# Fitting a nanobody to a mixed polar and apolar site on DnaG primase

How does a binder engage a surface where charged side chains sit beside small hydrophobic groups and exposed backbone? Polar groups need partners to replace the water they shed, while apolar groups need a close fit. A site formed by helices and loops on the DNA primase DnaG of Nanoarchaeum equitans poses both problems at once.

Target sequence: MAKFAPVQYKYIIKAEFEIDGIVDREDIIGAIFGQTEGLLGMELDLRELQKQGKLGRIEVEYKRVGNKTIGTITIPTSLKAVETSLIAAAIETVDRVGPAKARFRVKEIVDVRSSKREYIRNRAKELFVQLLSKTAPDIEELRRELEEAYYSKQLIEYGEEKLPAGPLVEKSDEIILVEGRADVVNLVKHGILNVLGMNGINIPKSVVELSKRKKVTLFIDGDRGGELVLRNLLAAGADIDYVAVAPPGREVEELTNKEILKALKSKIPLEQYIKNLRISINNDENKEKYKELLSKVFDTKKAIVFDEQFNIIDEKPLEEIDKLPSAYGIAIDKILDNETYAKIKGKYQLILALDSNVNAQERVITLKDIQ

Starting nanobody: EVQLVESGGGVVQPGGSLRLSCAASGFSFSSNYLYWYRQAAGIERELIASISRGGETNYVDSVKGRFTISRDNSENTMYLQMNSLRAEDTGLYYCAAKSYTYGKNPQLYEYWGQGTLVTVSS

Computed backbone of the complex, before any changes:
């Protein structure tokens, strides 16, 4: 089974170009590969490096100015500095894009790891302090208290309600809206500075007004509490553009930097999020079929898989749920939890369960949903 | 045999319209950037319109809004629709097709037609 692993880039080549003609984007990329072919030998061939994952996707941005195409390219690489520099120099030899004369100039080579080195340096200082305090059995709790105190000083107050916010909330065209102060502190700690918190269940008027002026991503916990927050925001008239969800069973306030970035990158438009919630419940003409299937599995300790016509294909005890074939849907005699979901993720379009404490990508219909 | 042949030229009154065609034989337009050039008497050939392989167009200011370049790769033909013609549009109109190959022997290929005359007279 092939898996996509995250590519950790070391450098980004940024180059500018001017092309004496109107050319297509794919010809810009094709010229880079075509005119550098063979210049640096087989081991630094750009096509091969890209196949190996050592050279990232070439990003091209340009505009037309008269009969010219002017722009920039961005090329991420996991190669070392010497090889990256050689590739950058080879790119400067590109003098044609399609039939048009071109000039490429490398503007800079960015060291991606500089921000990681700063993180490592700061974290190492924290760990050193922990080492010096090793006689305290609750060092982790003390560290958390010190971090909260430190990063709380970076917060500002927003609006008449004095809402906790990151320092860039007013300057940014986009904001990330979270439930409370602890979430704001955690996001600021991880460099997300355009964040705004709310003070509990009551939706502040300042949030509603801000949502009408700025693009808002609501970042919610990976449980049903997040759905309630969204519902209250919409009832108050807030204009939410996107929803980001913490991993199942996780709260925003406890997420790592990687989890925060992943969740924000995976945000979806509000309309799609609401559609996912509603289609599993209110607009489904097969509601009685769901009731029948859940009734058949209830108190049996089994799971049943079924086709698009709701005919049972196979059934097995819950312990063998991973041995059931892929199908249109599955009905299970349990609460859908993270362990069970990991075994069935991606195998079905529809999941019927007694209840759910996970935020599945598939449609989930529970006993509560079909009443 | 590689050939570009223009057609559709002629005499037209100011404000009138003409549609030029350029047909290729011996090679495919699909791999080429396509161009219309104009040459007035005593003046060097000037590029007036271009269309990329993906259909992106560009025009010189003097024809923008009046001329429309298009291509039909399945018919191996390019067109220039010329509207609101002016006396200064009088000249010999050439089509050109250009492509570039990379590799050990990089080469620019240019193919030119013989031109078709457009006369705009009052």
């Amino acid at each position: 089974m092939a898996k996509f692993a995250p590519v950790q880039y070391k450098y980004i080549i940024k180059a500018e170009f001017e092309i004496d003609g109107i050319v297509d984007r794919e010809d810009i990329i094709g010229a880079i590969f075509g005119q550098t072919e063979g210049l640096l030998g087989m081991e630094l061939d750009l096509r091969e490096l890209q196949k190996q994952g050592k050279l990232g996707r070439i990003e091209v941005e340009y505009k037309r100015v008269g009969n010219k195409t002017i722009g920039t390219i961005t090329i991420p690489t996991s190669l070392k500095a010497v090889e990256t520099s050689l590739i950058a120099a080879a790119i400067e030899t590109v003098d044609r894009v399609g039939p048009a004369k071109a000039r490429f100039r490398v503007k800079e080579i960015v060291d991606v790891r500089s921000s990681k080195r700063e993180y490592i340096r700061n974290r190492a200082k924290e760990l050193f302090v922990q080492l010096l305090s090793k006689t305290a059995p609750d060092i982790e709790e003390l560290r958390r208290e010190l971090e909260e105190a430190y990063y709380s000083k970076q917060l500002i107050e927003y609006g008449e309600e004095k809402l906790p916010a990151g320092p860039l909330v007013e300057k940014s065209d986009e904001i990330i809206l979270v439930e409370g102060r602890a979430d704001v502190v955690n996001l600021v700690k991880h460099g997300i500075l355009n964040v705004l918190g709310m003070n509990g269940i009551n939706i502040p008027k300042s949030v509603v007004e801000l949502s009408k002026r700025k693009k808002v991503t609501l970042f919610i916990d990976g449980d049903r509490g997040g759905e309630l927050v969204l519902r209250n925001l919409l009832a108050a008239g807030a204009d939410i553009d996107y929803v980001a969800v913490a991993p199942p069973g996780r709260e925003v306030e406890e997420l790592t930097n990687k989890e925060i970035l992943k969740a924000l990158k995976s945000k979806i438009p509000l309309e799609q999020y609401i559609k996912n919630l509603r289609i599993s419940i209110n607009n489904d003409e097969n509601k009685e079929k769901y009731k029948e299937l859940l009734s058949k599995v209830f108190d049996t300790k089994k799971a049943i898989v079924f086709d698009e016509q709701f005919n049972i294909i196979d059934e097995k005890p819950l312990e063998e749920i991973d041995k059931l074939p892929s199908a249109y849907g599955i009905a299970i005699d349990k609460i859908l939890d993270n362990e069970t979901y990991a075994k069935i993720k991606g195998k079905y379009q529809l999941i019927l369960a007694l209840d759910s404490n996970v935020n599945a990508q598939e449609r989930v219909i529970t006993l509560k949903d079909i009443q | 045999e590689v050939q570009l042949v223009e057609s559709g030229g002629g005499v037209v009154q100011p404000g009138g319209s003409l549609r030029l065609s350029c047909a290729a034989s011996g090679f495919s337009f699909s791999s080429n950037y396509l161009y219309w050039y104009r040459q007035a008497a005593g003046i060097e050939r000037e590029l007036i319109a271009s269309i990329s392989r993906g259909g992106e167009t560009n025009y010189v200011d003097s024809v923008k809004g009046r001329f429309t370049i298009s291509r039909d790769n399945s018919e191996n033909t390019m067109y220039l629709q010329m509207n609101s013609l002016r006396a200064e549009d009088t000249g010999l109109y050439y089509c050109a097709a250009k492509s570039y190959t990379y590799g050990k022997n990089p080469q620019l290929y240019e193919y030119w037609g013989q031109g078709t005359l457009v006369t705009v007279s009052s």

Residues are numbered sequentially along each chain, not by an antibody convention. At the start, the binder's CDR1 and CDR2 meet target Asp24, Asp27 and their neighbours, while CDR3 lies against the regions around target Gln35 and Pro99.

All structures here are predicted, and every effect on binding is computed from them rather than measured. Each variant places substitutions in the baseline, the best binder so far, and is compared with it. Only an improvement is carried forward.

## 1. N32Y + Y100W

Binder Asn32, in CDR1, has no stable target contact. Tyr100, in CDR3, hydrogen-bonds to target Gln35 and rests against Arg96 and Gly98. Introduced into the baseline, the pair produces a probable loss in predicted binding.

Trp100 lies against target Asp27, Gly98 and Pro99. Target Gln35 loses both its hydrogen bond and its contact with binder Tyr102. Since Tyr32 finds no partner, losing the tyrosine hydroxyl at position 100 is a plausible cause.

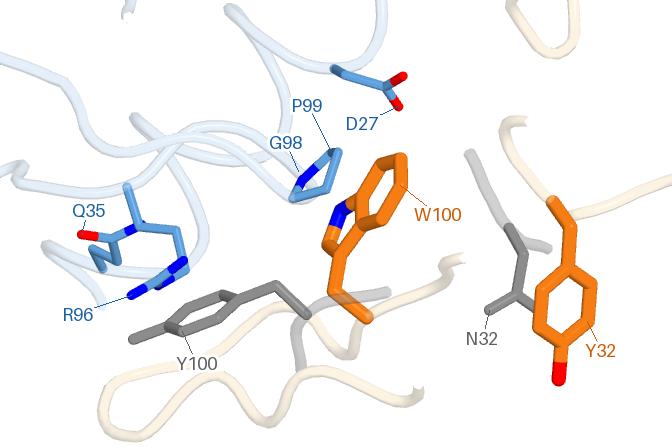
Y100W + N32Y with target Asp27, Gln35, Arg96, Gly98 and Pro99; old side chains are gray, new ones orange and target residues blue. The close-ups each come from a single predicted structure, whose polar contacts are dashed; the text follows the consensus of the predictions, so the two can differ.

## 2. S50T

Binder Ser50, in CDR2, only grazes target Ile22 and Asn67. S50T is predicted to leave binding essentially unchanged.

Threonine, larger by a methyl group, settles against target Ile22, but binder Asn58 loses its hydrogen bond to target Asn67. The effects may cancel.

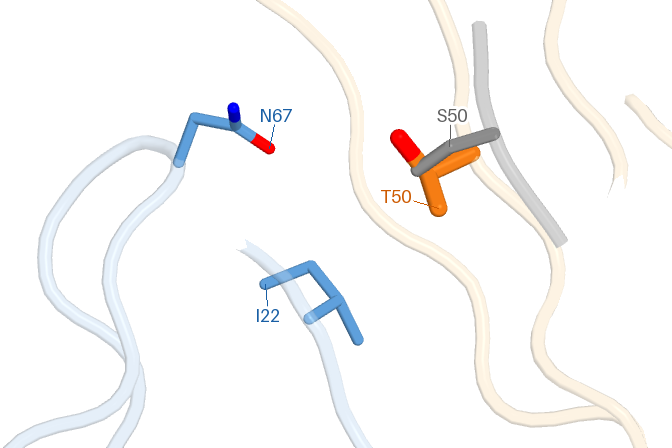
S50T with target Ile22 and Asn67.

## 3. S30R + N32Y

Neither Ser30 nor Asn32 in CDR1 engages the target consistently. In this variant, modelled recognition of the target is about the same.

The larger side chains also lack steady partners, which probably explains the indifference.

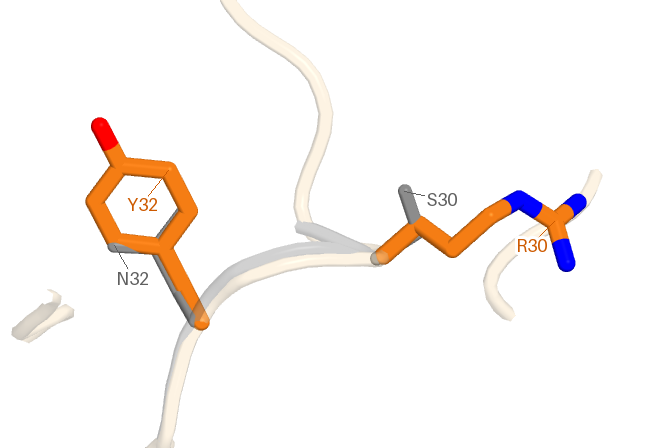
S30R + N32Y, with the old binder overlaid on the new pose and no target residue close enough to draw.

## 4. N32Y + K104R

Like binder Asn32, Lys104 in CDR3 makes no lasting target contact. With both substituted, predicted affinity roughly matches the baseline.

Arginine preserves the positive charge, and neither new residue joins the interface.

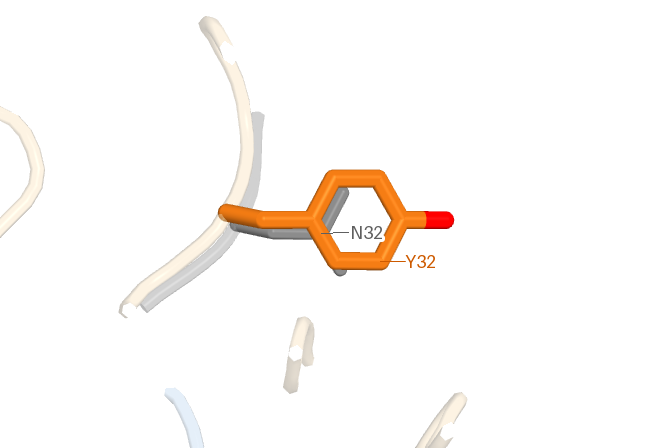
N32Y, with no target residue within drawing range.

## 5. S50M

Methionine now replaces binder Ser50, which brushes target Ile22 and Asn67. The substitution produces a slight gain in predicted binding and enters the baseline.

Met50 leans on target Ile22, and binder Asn58 keeps its hydrogen bond. A flexible apolar chain may reach the isoleucine without the disturbance seen with branched threonine.

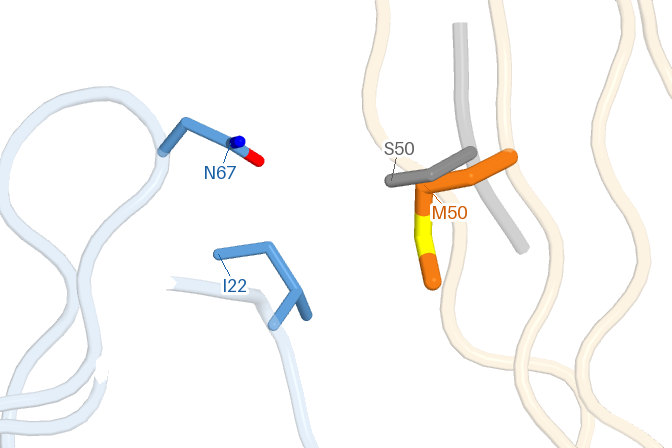
S50M with target Ile22 and Asn67.

## 6. N32Y + M50S + L108W

Binder Met50 contacts target Ile22, Leu108 in CDR3 contacts target Pro99, and binder Asn32 has no steady partner. This combination is predicted to weaken binding greatly.

Ser50 lets go of the isoleucine, and Tyr32 remains unengaged. Trp108 reaches target Arg96 as well as Pro99, and binder Tyr102 picks up target Gly30. Added contacts therefore need not help. The bulky indole may fit poorly, but its effect is not isolated.

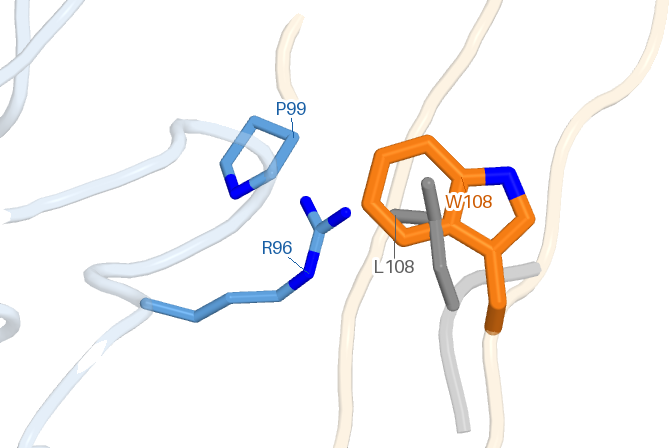
L108W with target Arg96 and Pro99.

## 7. Y33H + S52K + Y102S

In CDR1, Tyr33 lies against target Val23, Asp27 and Pro99, hydrogen-bonding to Asp27 and the Asp24 backbone. In CDR2, Ser52 hydrogen-bonds to target Asp24. In CDR3, Tyr102 covers target Ala31, Gly34 and Gln35 and bonds to the Gly98 backbone. In this variant, predicted recognition is far poorer.

The binder cannot be placed reliably, so its new contacts are unknown. Removing two tyrosines that combine packing with hydrogen bonding is probably costly, although any of the three substitutions could contribute.

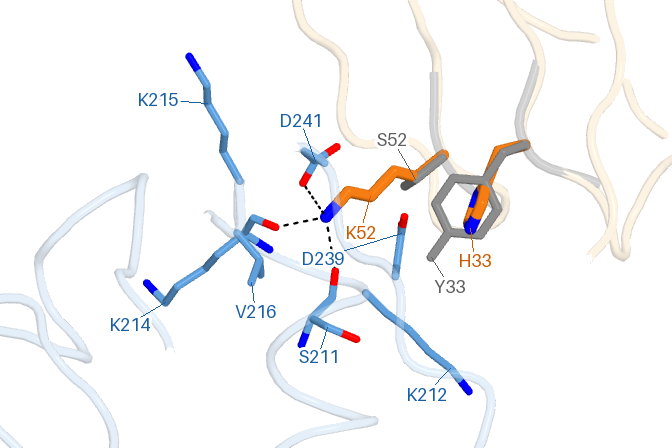
S52K + Y33H, with the old binder overlaid on the new pose and target residues including Lys212, Lys214, Asp239 and Asp241.

## 8. S52T + N58Y + S99R

In CDR2, Ser52 hydrogen-bonds to target Asp24, while Asn58 touches target Ile22 and bonds to Asn67. Ser99 in CDR3 has no steady partner. Predicted affinity increases, and all three substitutions enter the baseline.

Thr52 keeps the hydrogen bond and adds packing against target Ile22, Val23 and Asp24. Tyr58 gives up the asparagine's bond but spreads across target Ile22, Gly66 and Asn67. Arg99 makes no stable target contact. Fuller coverage of these loops is a likely explanation, though no single substitution can claim the gain.

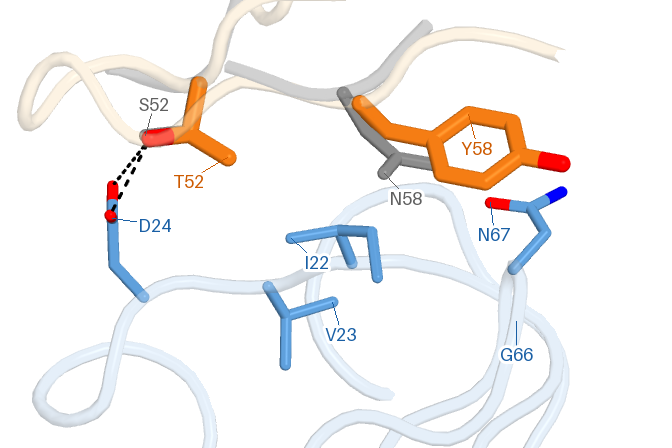
N58Y + S52T with target Ile22, Val23, Asp24, Gly66 and Asn67.

## 9. N32Y + M50R + R99S

Of these binder residues, only Met50 has a steady partner, target Ile22. Together the substitutions produce a loss in computed binding.

Arg50 still touches target Ile22 and adds a hydrogen bond to Asn67. Binder Glu56 also reaches that isoleucine, Ser99 grazes target Pro99, and binder Tyr32 stays unengaged. These contacts do not explain the loss. Placing a charge beside an apolar group, or removing Arg99, may be responsible.

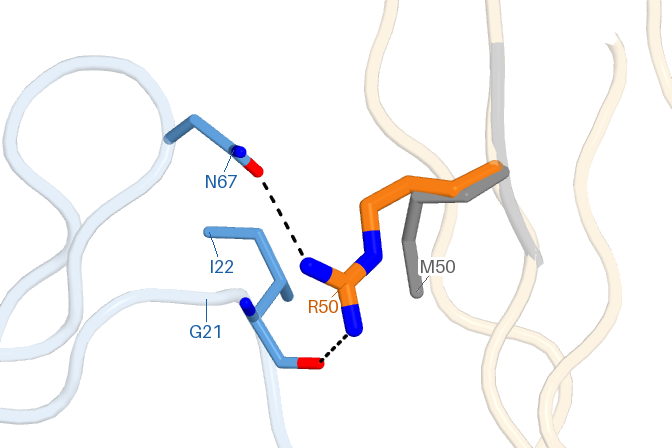
M50R with target Gly21, Ile22 and Asn67.

## 10. G54S + R99S + T101R

Gly54 in CDR2 hydrogen-bonds through its backbone to target Asp24, whereas Arg99 and Thr101 in CDR3 lack stable target contacts. The set is predicted to leave binding about the same.

Ser54 adds a side-chain bond to target Asp24, but binder Thr52 loses contact with target Val23. Binder Arg101 finds no partner, and Ser99 only skims target Pro99. Gains and losses may offset each other.

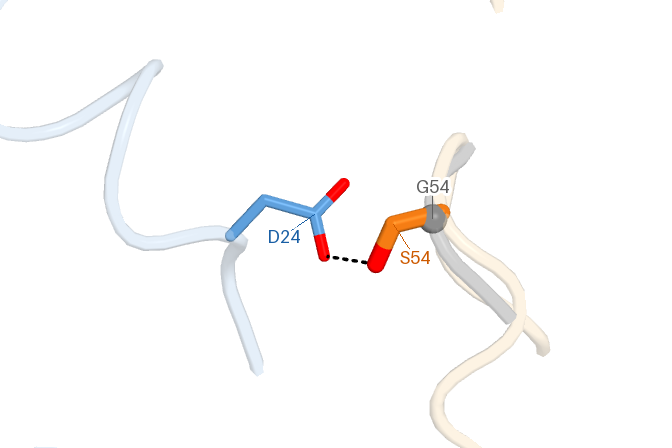
G54S with target Asp24.

## 11. E56W

Glu56 in CDR2 forms a salt bridge with target Arg64. In the E56W variant, modelled recognition is intact but no better.

Trp56 rests against target Ile22 and Arg64, so aromatic packing apparently compensates for the lost charge pair.

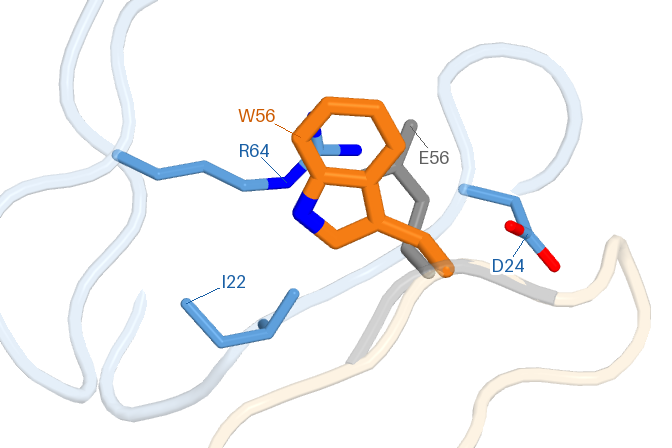
E56W with target Ile22, Asp24 and Arg64.

## 12. S28T

Ser28 in CDR1 has no persistent target contact. With threonine here, expected affinity stays level with the baseline.

Thr28 is equally unengaged, so its extra methyl group probably has nothing to cover.

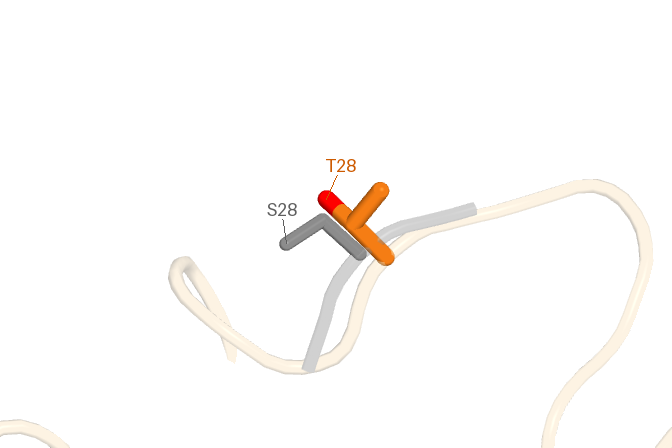
S28T, with no target residue near enough to show.

## 13. M50S + G54S

Binder Met50 touches target Ile22, and the backbone of binder Gly54 bonds to target Asp24. This pair produces a gain in predicted binding and enters the baseline.

Ser50 only brushes the isoleucine, while Ser54 holds the aspartate through both backbone and hydroxyl. The added bond is a plausible cause, but it also forms in variant 10, where other changes may mask it. Methionine may also be dispensable once binder Thr52 and Tyr58 cover target Ile22. The two effects cannot be separated.

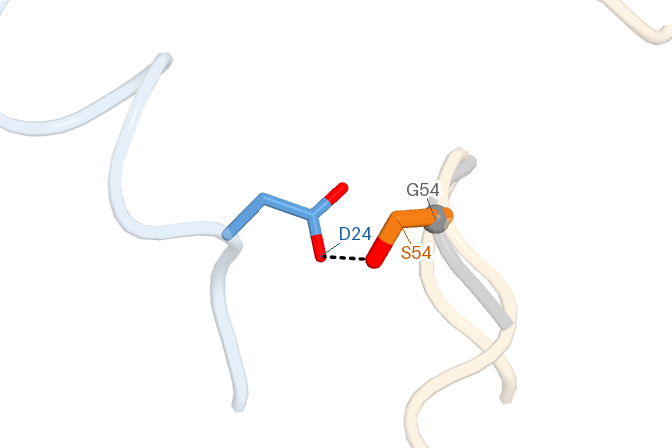
G54S with target Asp24.

## 14. N32Y + A97R + R99S

Binder Asn32 and the CDR3 residues Ala97 and Arg99 all lack steady target contacts. With these substitutions, predicted affinity falls far below the baseline.

No trustworthy binding geometry emerges, so contacts offer no explanation. N32Y and R99S each occur in neutral variants, which casts suspicion on A97R: a long, charged chain at the base of CDR3 could distort the loop.

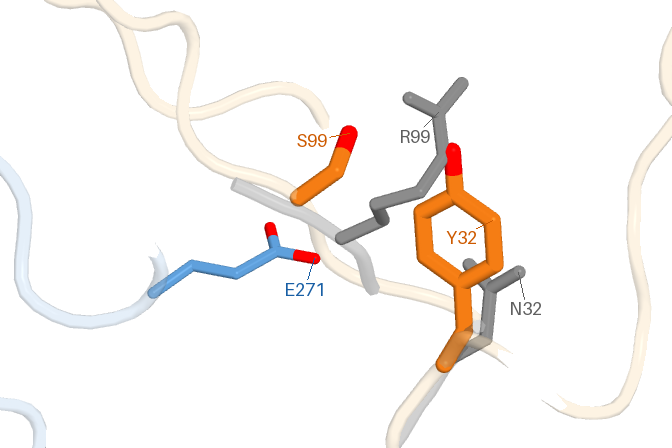
R99S + N32Y, with the old binder overlaid on the new pose and target Glu271.

## What this target asks of a binder

The best design is variant 13. It carries S52T + G54S + N58Y + S99R, with position 50 back to serine, and is predicted to bind far better than the start through a confidently modelled interface.

Final nanobody: EVQLVESGGGVVQPGGSLRLSCAASGFSFSSNYLYWYRQAAGIERELIASITRSGETYYVDSVKGRFTISRDNSENTMYLQMNSLRAEDTGLYYCAAKRYTYGKNPQLYEYWGQGTLVTVSS

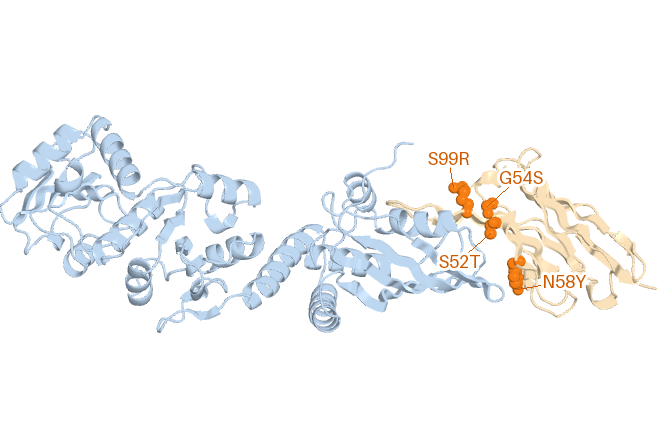
The whole final complex, with the target pale blue, the binder pale orange and side chains that differ from the start as orange spheres.

The predictions favor keeping tyrosines at binder positions 33, 100 and 102, where each combines packing with hydrogen bonding. Binder Lys98 and Leu108 complete the cover of target Pro99.

In CDR2, they favor small hydroxyl side chains at 52 and 54 to bond with target Asp24, with binder Arg53 retained opposite target Asp27. Tyrosine at 58 covers target Ile22 and the Gly66–Asn67 loop. Binder position 56 accepts glutamate or tryptophan, and position 50 tolerates several uncharged residues, with a preference that appears to depend on its neighbours. Binder Arg99 is worth keeping, although its role is unexplained.

The predictions give no reward for enlarging binder positions 28, 30, 32 or 104. They disfavor combinations that replace the interface tyrosines, or that put lysine at 52, tryptophan at 108, or arginine at 50 or 97.